# Side-chain choices for a minibinder against the exodeoxyribonuclease VII small subunit

A tyrosine stands out among the leucines of this helical binding site, offering both a ring to lean against and a hydroxyl for hydrogen bonding. It belongs to the target, the small subunit of exodeoxyribonuclease VII from Helicobacter. All structures and binding effects described here were computed, not measured in a laboratory.

Target sequence: MNEKKEEKKDFETLVELSKKALDHLNNQNLSLKESMQIYKQGLQYLNEAQKLLEEAKLEYEILNSNQE

Starting binder, 93 residues: PSLKELQRRESEVRLAKADMTARMYIKEGMFSPEQMRELKAAKKAGSARAYRKVKKEAKEEHPEKAYAVHGPHGKEFEAKNDAEDAEEEAEEN

A model of the two together, with the target as the first chain:
Amino acid sequence: MNEKKEEKKDFETLVELSKKALDHLNNQNLSLKESMQIYKQGLQYLNEAQKLLEEAKLEYEILNSNQE
Amino acid sequence: PSLKELQRRESEVRLAKADMTARMYIKEGMFSPEQMRELKAAKKAGSARAYRKVKKEAKEEHPEKAYAVHGPHGKEFEAKNDAEDAEEEAEEN
Repeated sequence: MNEKKEEKKDFETLVELSKKALDHLNNQNLSLKESMQIYKQGLQYLNEAQKLLEEAKLEYEILNSNQE
Repeated sequence: PSLKELQRRESEVRLAKADMTARMYIKEGMFSPEQMRELKAAKKAGSARAYRKVKKEAKEEHPEKAYAVHGPHGKEFEAKNDAEDAEEEAEEN
């Protein structure tokens, strides 16, 4: 049995994309408006990654429901 | 995934979010020159408490700019970060 294909964009990929956005934000030549766009995009990646972690924590807790 | 790996990944995400927010605060000009020095000193000393304190002061001094960074859920977002920081400190002890 294999994993669901809905999880094609894995956690490591999401974090790497956010790190690239963070590195771009460190560029002092960006306008504030452009920086806000990059920030929101990077935050979106991190929120998606956190959602994957929350799902994994729930699965872990279910598997260990006897005492954690 | 092991519990240890999940904890490591959660810390990685939390640090990345905090760093992004801080860089946006810098770009919004929310930090005074004195606050910028305090941030640099706190980071060099490894004092997460001092670092977070300066960010909170800047957010309170510039609520309109904080709204631009966090949106309408800024208070909720900050409260969640405070809870996570408290958990991290407890785990280190």

The binder laid its first helix along the target. That tyrosine, target Y39, met binder M20 and M24, as well as V69 from helix 4. Binder L3 and L6 held one end of the interface, and binder K27 and E28 the other. Each round applied mutations to the running best, initially the starting design.

## Round 1: R9M+M20L

The binder with R9M+M20L was predicted to bind about as avidly as the running best. Binder M9 rested against target F11 and L53 just as arginine had, suggesting that this contact used the hydrocarbon stem more than the charge. Binder L20 kept target L22, Y39 and G42 but traded S18 and L25 for L43. Neither mutation was kept.

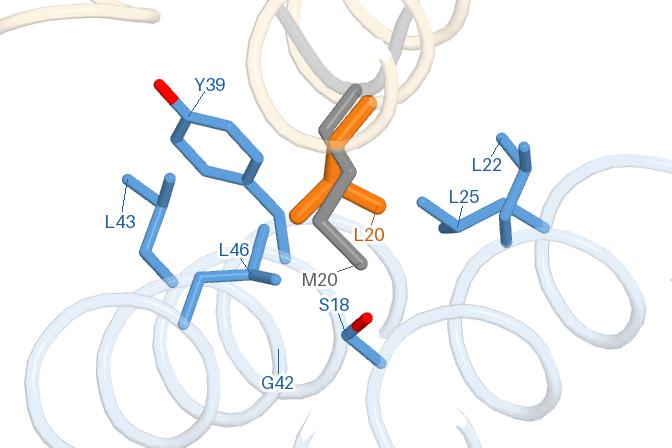
M20L near target L22, Y39 and L43, with the old side chain gray, the new one orange and target residues blue. In every panel, a dashed line is a polar contact in that particular model; a bond that most other predictions lack is treated as absent in the text.

## Round 2: A16L

With A16L in place, modelled binding was about the same as for the running best. The larger side chain on helix 1 retained target L46 and reached K19, while binder E12 slipped off target V15. The gain and loss may have cancelled, and alanine stayed.

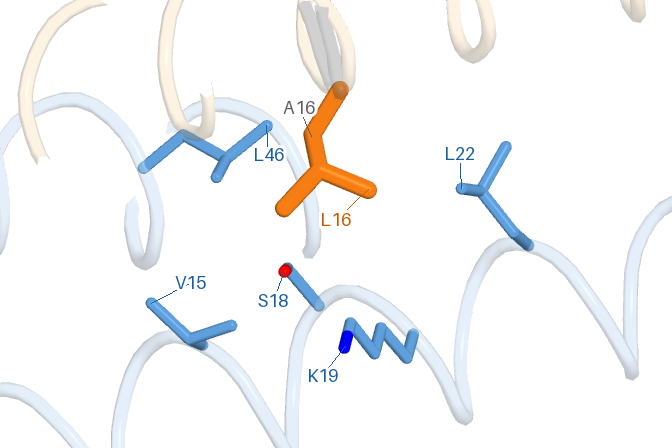
A16L beside target V15, S18, K19, L22 and L46.

## Round 3: E12Y+M20L

Grafting E12Y+M20L onto the running best left its predicted grip essentially unchanged. Binder Y12 still lay against target V15 but could not form glutamate's salt bridge to target K19, so that bridge appeared dispensable. Binder L20 again exchanged target S18 for L43, this time retaining L25. The pair was set aside.

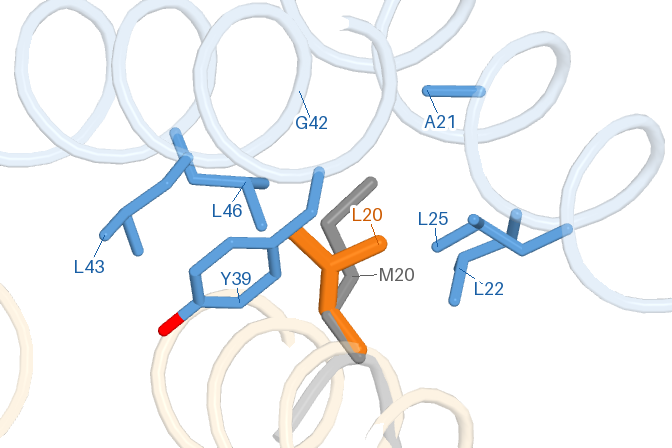
M20L among target L22, L25, Y39, G42 and L43.

## Round 4: S11A

In a word, the prediction for S11A was neutral. Neither serine nor alanine at this helix 1 position made lasting contact with the target. Elsewhere, binder E91 gained a salt bridge to target K57, and binder E12 left target V15. Alanine generally favors helices, but no benefit showed and serine remained.

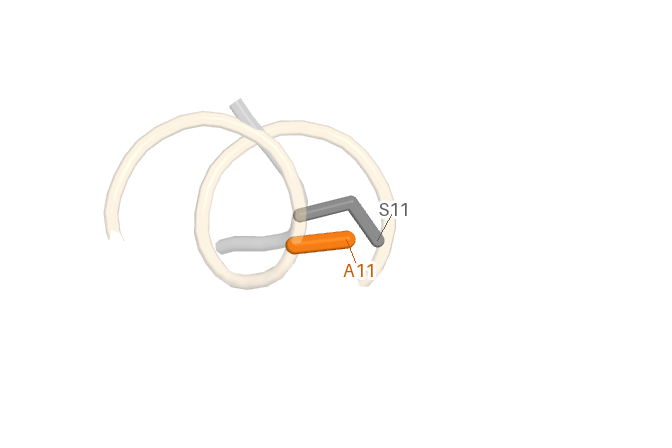
S11A, with no target residue near enough to be drawn.

## Round 5: R9M+K27L

Once R9M+K27L was made, the computed interaction was undermined. Binder M9 again preserved the contacts with target F11 and L53. Binder K27, late in helix 1, had lain against target L25 and S35 and donated a hydrogen bond to the L25 backbone. Leucine, shorter and without a side-chain donor, only grazed those residues. Since R9M had been tolerated in round 1, K27L was the likelier cause. Both were dropped.

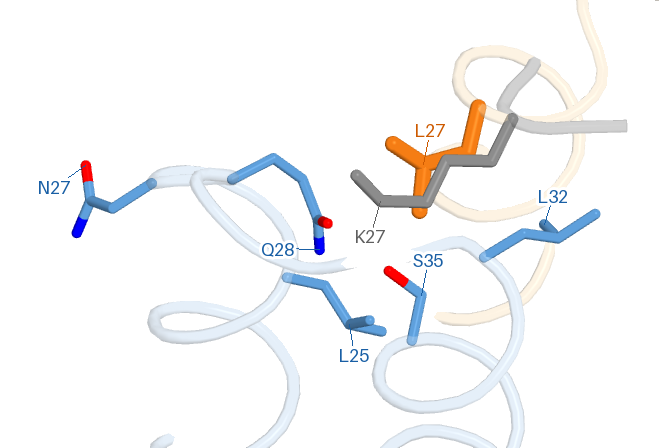
K27L near target L25, L32 and S35.

## Round 6: E10W+A16L

For E10W+A16L, the predicted call was no real change in binding. Binder W10 gave up glutamate's salt bridge to target K57 and spread its ring over target Q50, L53 and E54. Binder L16 again reached target K19. Other contacts faded, including that of binder L6 with target K57, perhaps offsetting the newly covered surface. The running best stood.

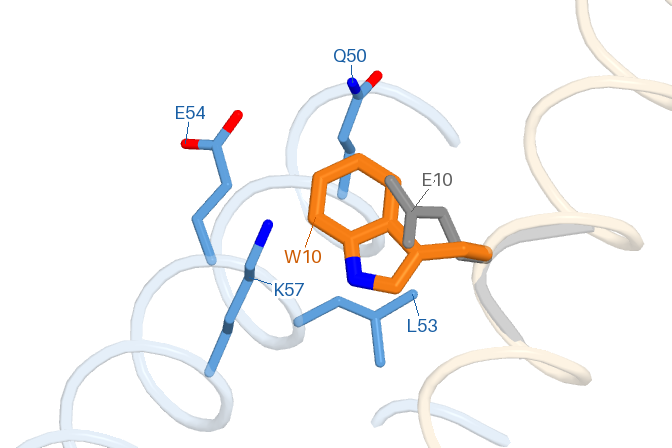
E10W beside target Q50, L53, E54 and K57.

## Round 7: L3D+A68V

The binder with L3D+A68V was expected to bind about as avidly as the running best. Binder L3 had leaned on the ring of target Y60, which the charged aspartate hardly reached. On helix 4, binder V68 only brushed target M36, as alanine had. Both positions seemed peripheral, and neither mutation was retained.

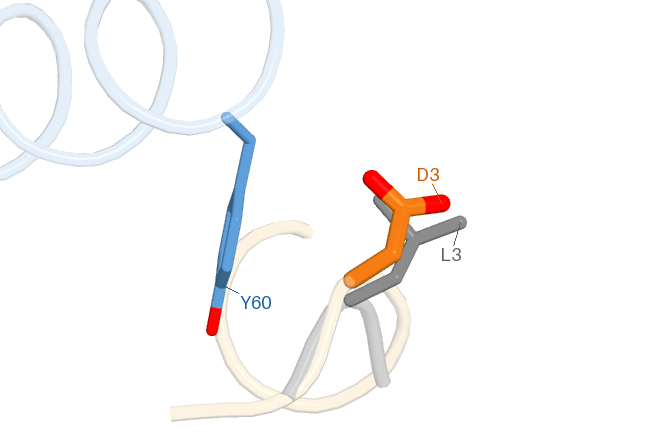
L3D next to target Y60.

## Round 8: D19T

With D19T in place, predicted binding roughly matched the running best. Aspartate and threonine both sat against target L22 from the middle of helix 1. A methyl group might seem a better neighbor for leucine than a carboxylate, but it brought no new partner, and aspartate stayed.

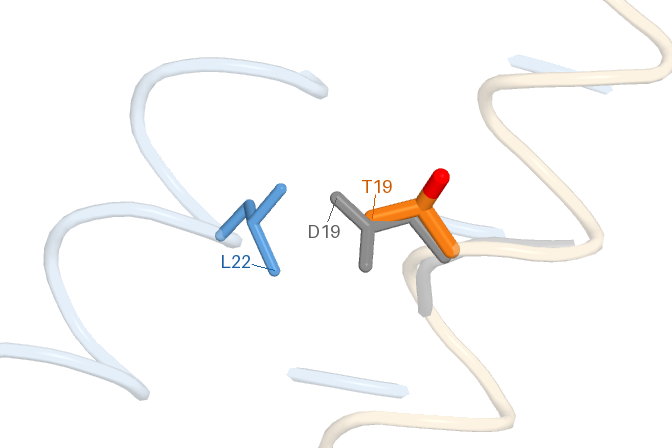
D19T next to target L22.

## Round 9: R8K+R9K

Adding R8K+R9K left the modelled grip much as it was. Binder position 8 had no persistent target contact with either residue. Binder K9 kept target F11 and L53, as arginine and methionine had, consistent with a need for little more than a long, flexible stem. Both arginines remained.

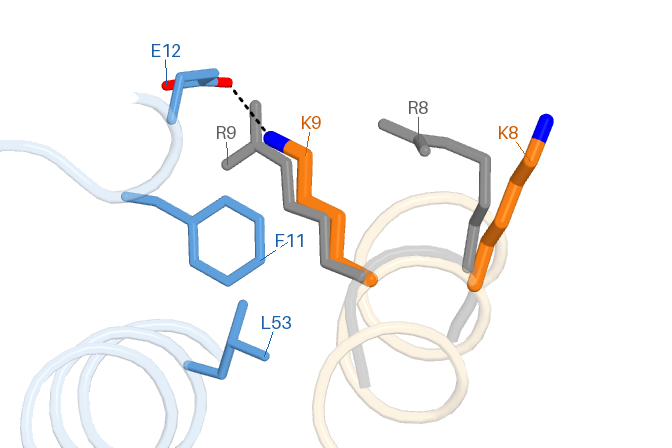
R8K and R9K near target F11, E12 and L53.

## Round 10: R23W+K27I

Summed up in a word, the prediction for R23W+K27I was worse. Binder R23 had hydrogen-bonded to target N26, and binder K27 to the backbone of target L25. The variant could not be placed reliably on the target, so its new contacts were unknown. Replacing flexible donors with bulky hydrophobic groups plausibly hurt, echoing round 5, but the blame could not be divided. Neither was kept.

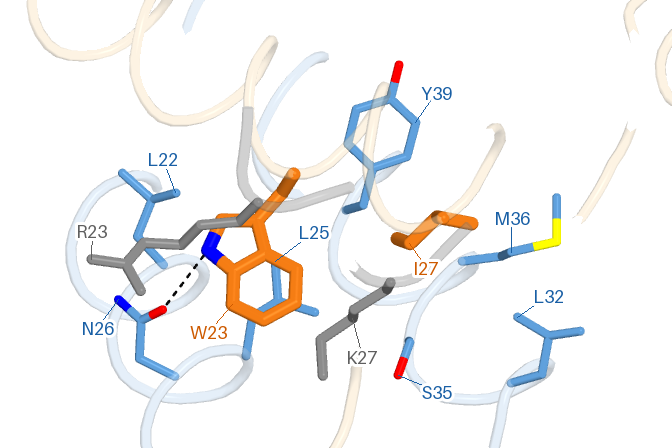
R23W and K27I with target L22, L25, N26 and S35.

## Round 11: V13R+A68M

Once V13R+A68M was made, the predicted interaction was preserved at about its previous strength. Binder R13 kept target F11 but exchanged L46 for the polar Q50, while binder M68 skimmed target L32 and M36. Binder K17 lost its contact with target L43 and its hydrogen bond to N47. The rearrangement brought no net advantage and was not carried forward.

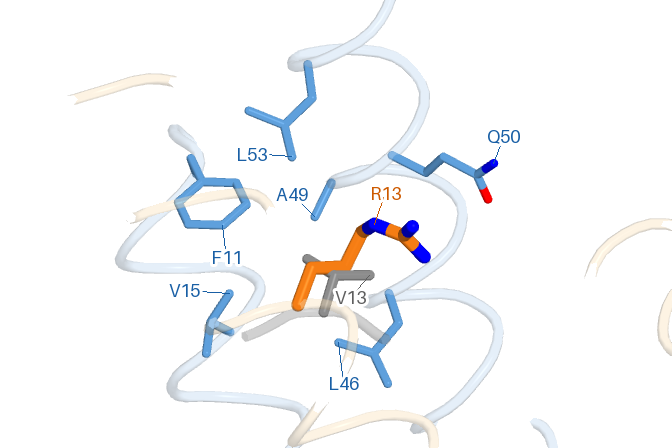
V13R among target F11, L46, Q50 and L53.

## Round 12: E28Y+K80E

For E28Y+K80E, the predicted call was enhanced binding. Binder E28 had placed a charge beside the nonpolar target L32. Tyrosine covered both L32 and M36, plausibly a better match for this greasy patch. Binder V13 also gained target L53, while binder M24 lost target L25. Position 80, on binder helix 5, had no stable target contact before or after, although an indirect contribution could not be excluded. This variant became the running best.

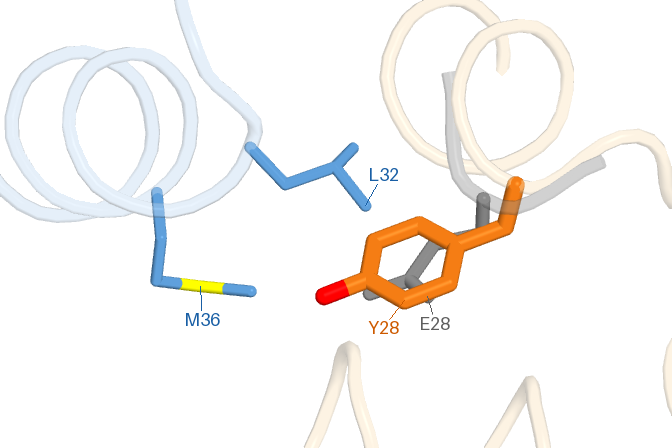
E28Y beside target L32 and M36.

## Round 13: R23S+M24Y

The binder with R23S+M24Y was predicted to bind less avidly than the running best. Binder S23 still hydrogen-bonded to target N26 and now touched L25, but lost arginine's hold on target L22, including a backbone hydrogen bond. Binder Y24 kept methionine's partners, target S35, M36 and Y39, yet binder Y28 lost M36. Tyrosines one helical turn apart may have crowded each other. The pair was discarded.

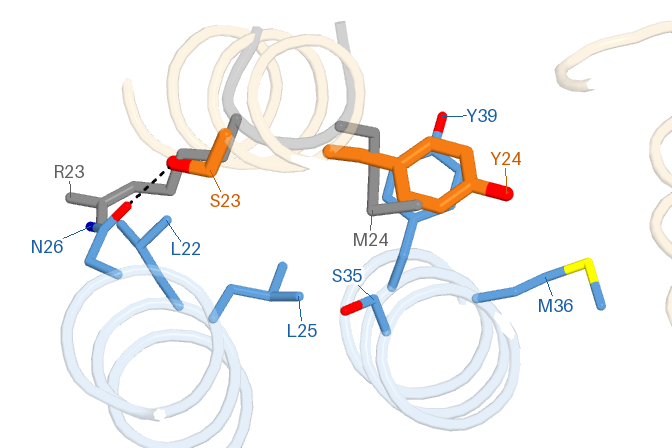
R23S and M24Y near target L22, N26, M36 and Y39.

## Round 14: E10A

With E10A in place, computed binding was stronger than for the running best. The salt bridge to target K57 disappeared, and binder A10 made only glancing contact with target L53 and K57. The contacts did not explain the gain. Alanine may have steadied helix 1 or left its neighbors more room, which would fit the lack of benefit when bulky tryptophan sat here in round 6. E10A was carried forward.

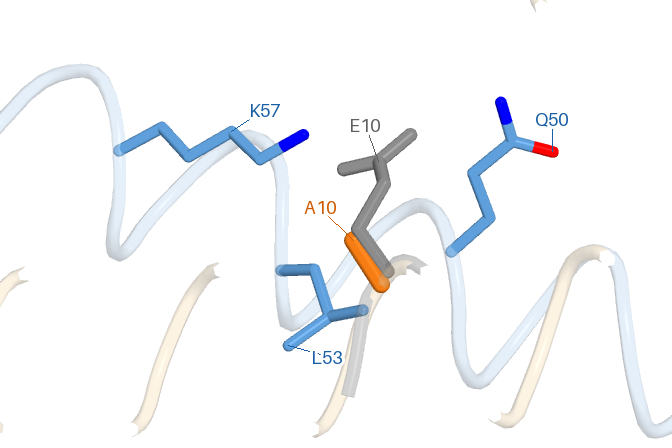
E10A near target Q50, L53 and K57.

## Round 15: E12V+K59R

Grafting E12V+K59R onto the running best improved its predicted grip. Binder V12 surrendered the salt bridge to target K19 and met target V15 with a compact nonpolar surface. Farther along, binder T21 gained contact with target Y39, and binder R23 settled against target N26. Tyrosine had also removed the charge in round 3 without benefit, so valine's size may have mattered. Binder position 59, on helix 3, had no steady target partner, but its contribution was not tested separately. Both mutations joined the running best.

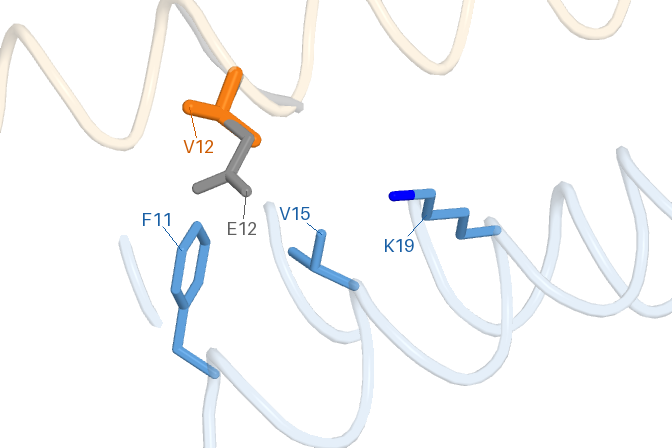
E12V beside target F11, V15 and K19.

## Round 16: M20L+R23S

The one-word forecast for M20L+R23S was neutral. Binder L20 again swapped target S18 and L25 for L43. Binder S23 left target L22 for L25 and kept the hydrogen bond to N26. Tolerance of serine here pointed toward M24Y as the trouble in round 13, though the backgrounds differed. The running best was unchanged.

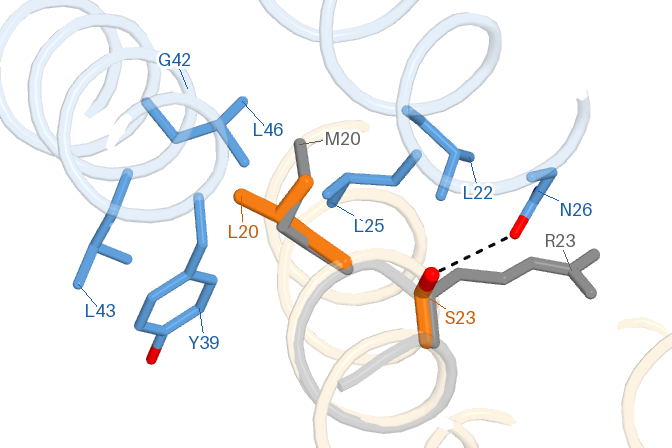
M20L and R23S among target L22, L25, N26, Y39 and L43.

## Round 17: V13N+T21W

Once V13N+T21W was made, the modelled interaction was weakened. Binder N13 still met target F11, but now with a polar amide beside the nonpolar ring. Binder W21 kept target Y39 and added L43, while binder V69 lost Y39, as though displaced by the tryptophan. Either change could have been costly, and neither was retained.

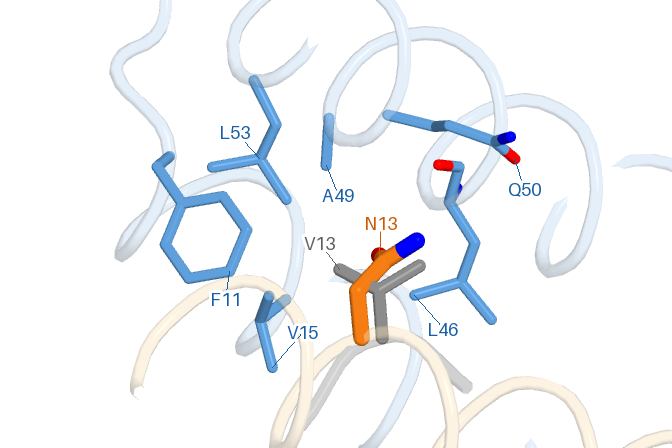
V13N among target F11, V15, L46 and L53.

## Round 18: K17N+K27F

For K17N+K27F, the predicted call was greatly reduced binding, and the binder sat in a different pose. Binder K17 had touched target L46 and hydrogen-bonded to N47, whereas asparagine bonded to target N26. Binder F27 abandoned target L25 and S35 for F11, V15, L46, A49 and Q50. The lysines' hydrogen bonds may have helped fix the helix's position along a largely hydrophobic surface. Both lysines stayed.

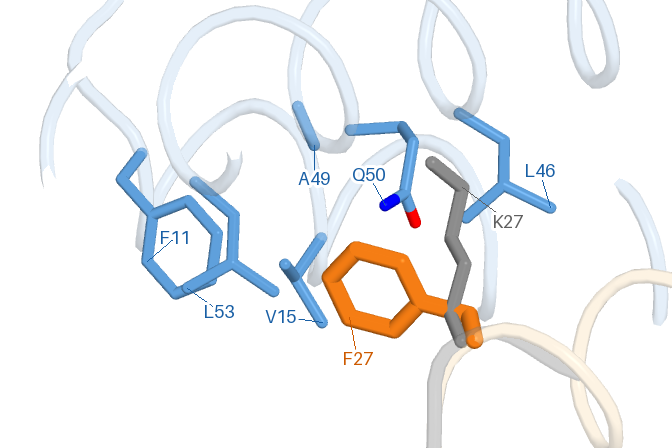
K27F near target F11, V15, L46, A49 and Q50, with the old binder superimposed on the new pose.

## Round 19: L6W+D19F

The binder with L6W+D19F was expected to bind far less avidly than the running best. Binder L6 had nestled against target A56, K57 and Y60. Tryptophan lost these and merely grazed target L53, suggesting that it was too large for the space. Binder F19 kept target L22, so L6W was the stronger suspect, although it was never tested alone. The pair was rejected.

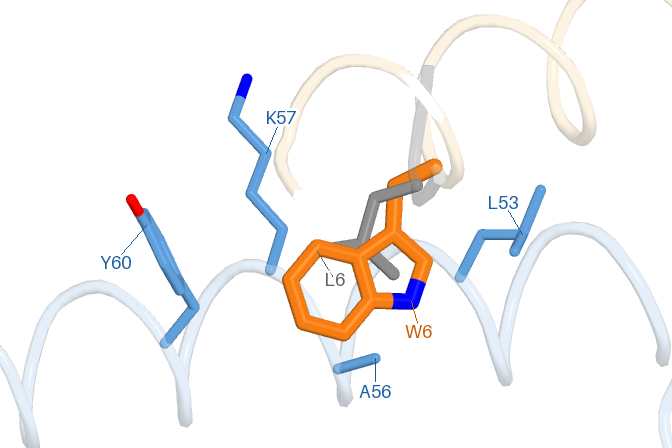
L6W beside target L53, A56, K57 and Y60.

## The overall best design

The best design came from round 15 and carried E10A+E12V+E28Y+K59R+K80E. It was predicted to bind far better than the start, and its interface was modelled with confidence.

Final sequence: PSLKELQRRASVVRLAKADMTARMYIKYGMFSPEQMRELKAAKKAGSARAYRKVKKEAREEHPEKAYAVHGPHGKEFEAENDAEDAEEEAEEN

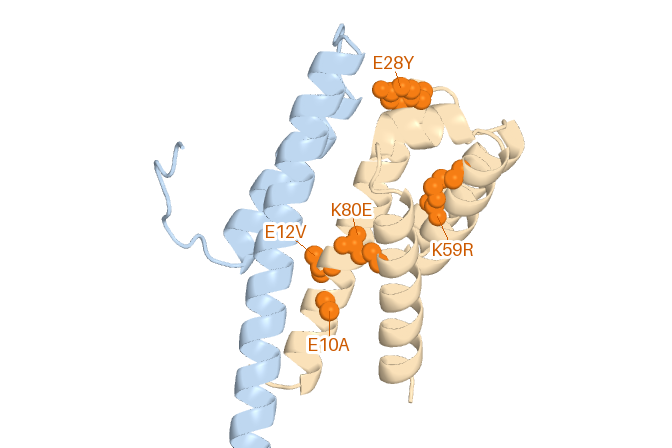
The final complex, with the target pale blue, the binder pale orange and side chains that differ from the start as orange spheres.

## What this target wants from a binder

The predictions favored a long helix with a closely fitted nonpolar face. At one end, binder L6 suited the space by target A56, K57 and Y60, and a long stem at binder position 9 covered target F11 and L53. Small residues followed: alanine at 10, valine at 12 against target V15, and valine at 13 against target F11. Around target Y39, the models accepted methionine or leucine at binder position 20 and kept methionine at 24. At the far end, they favored a design with binder Y28 over target L32 and M36.

The favored designs also retained hydrogen-bond donors: binder K27 for the target L25 backbone, arginine or serine at 23 for target N26 and, less certainly, binder K17 for target N47. Salt bridges from binder positions 10 and 12 were expendable.

The predictions argued against hydrophobic replacements for binder K27, since every variant carrying one fared worse. They also cautioned against large aromatics at binder positions 6, 21, 23 and 24, although each of those was seen only alongside a second mutation.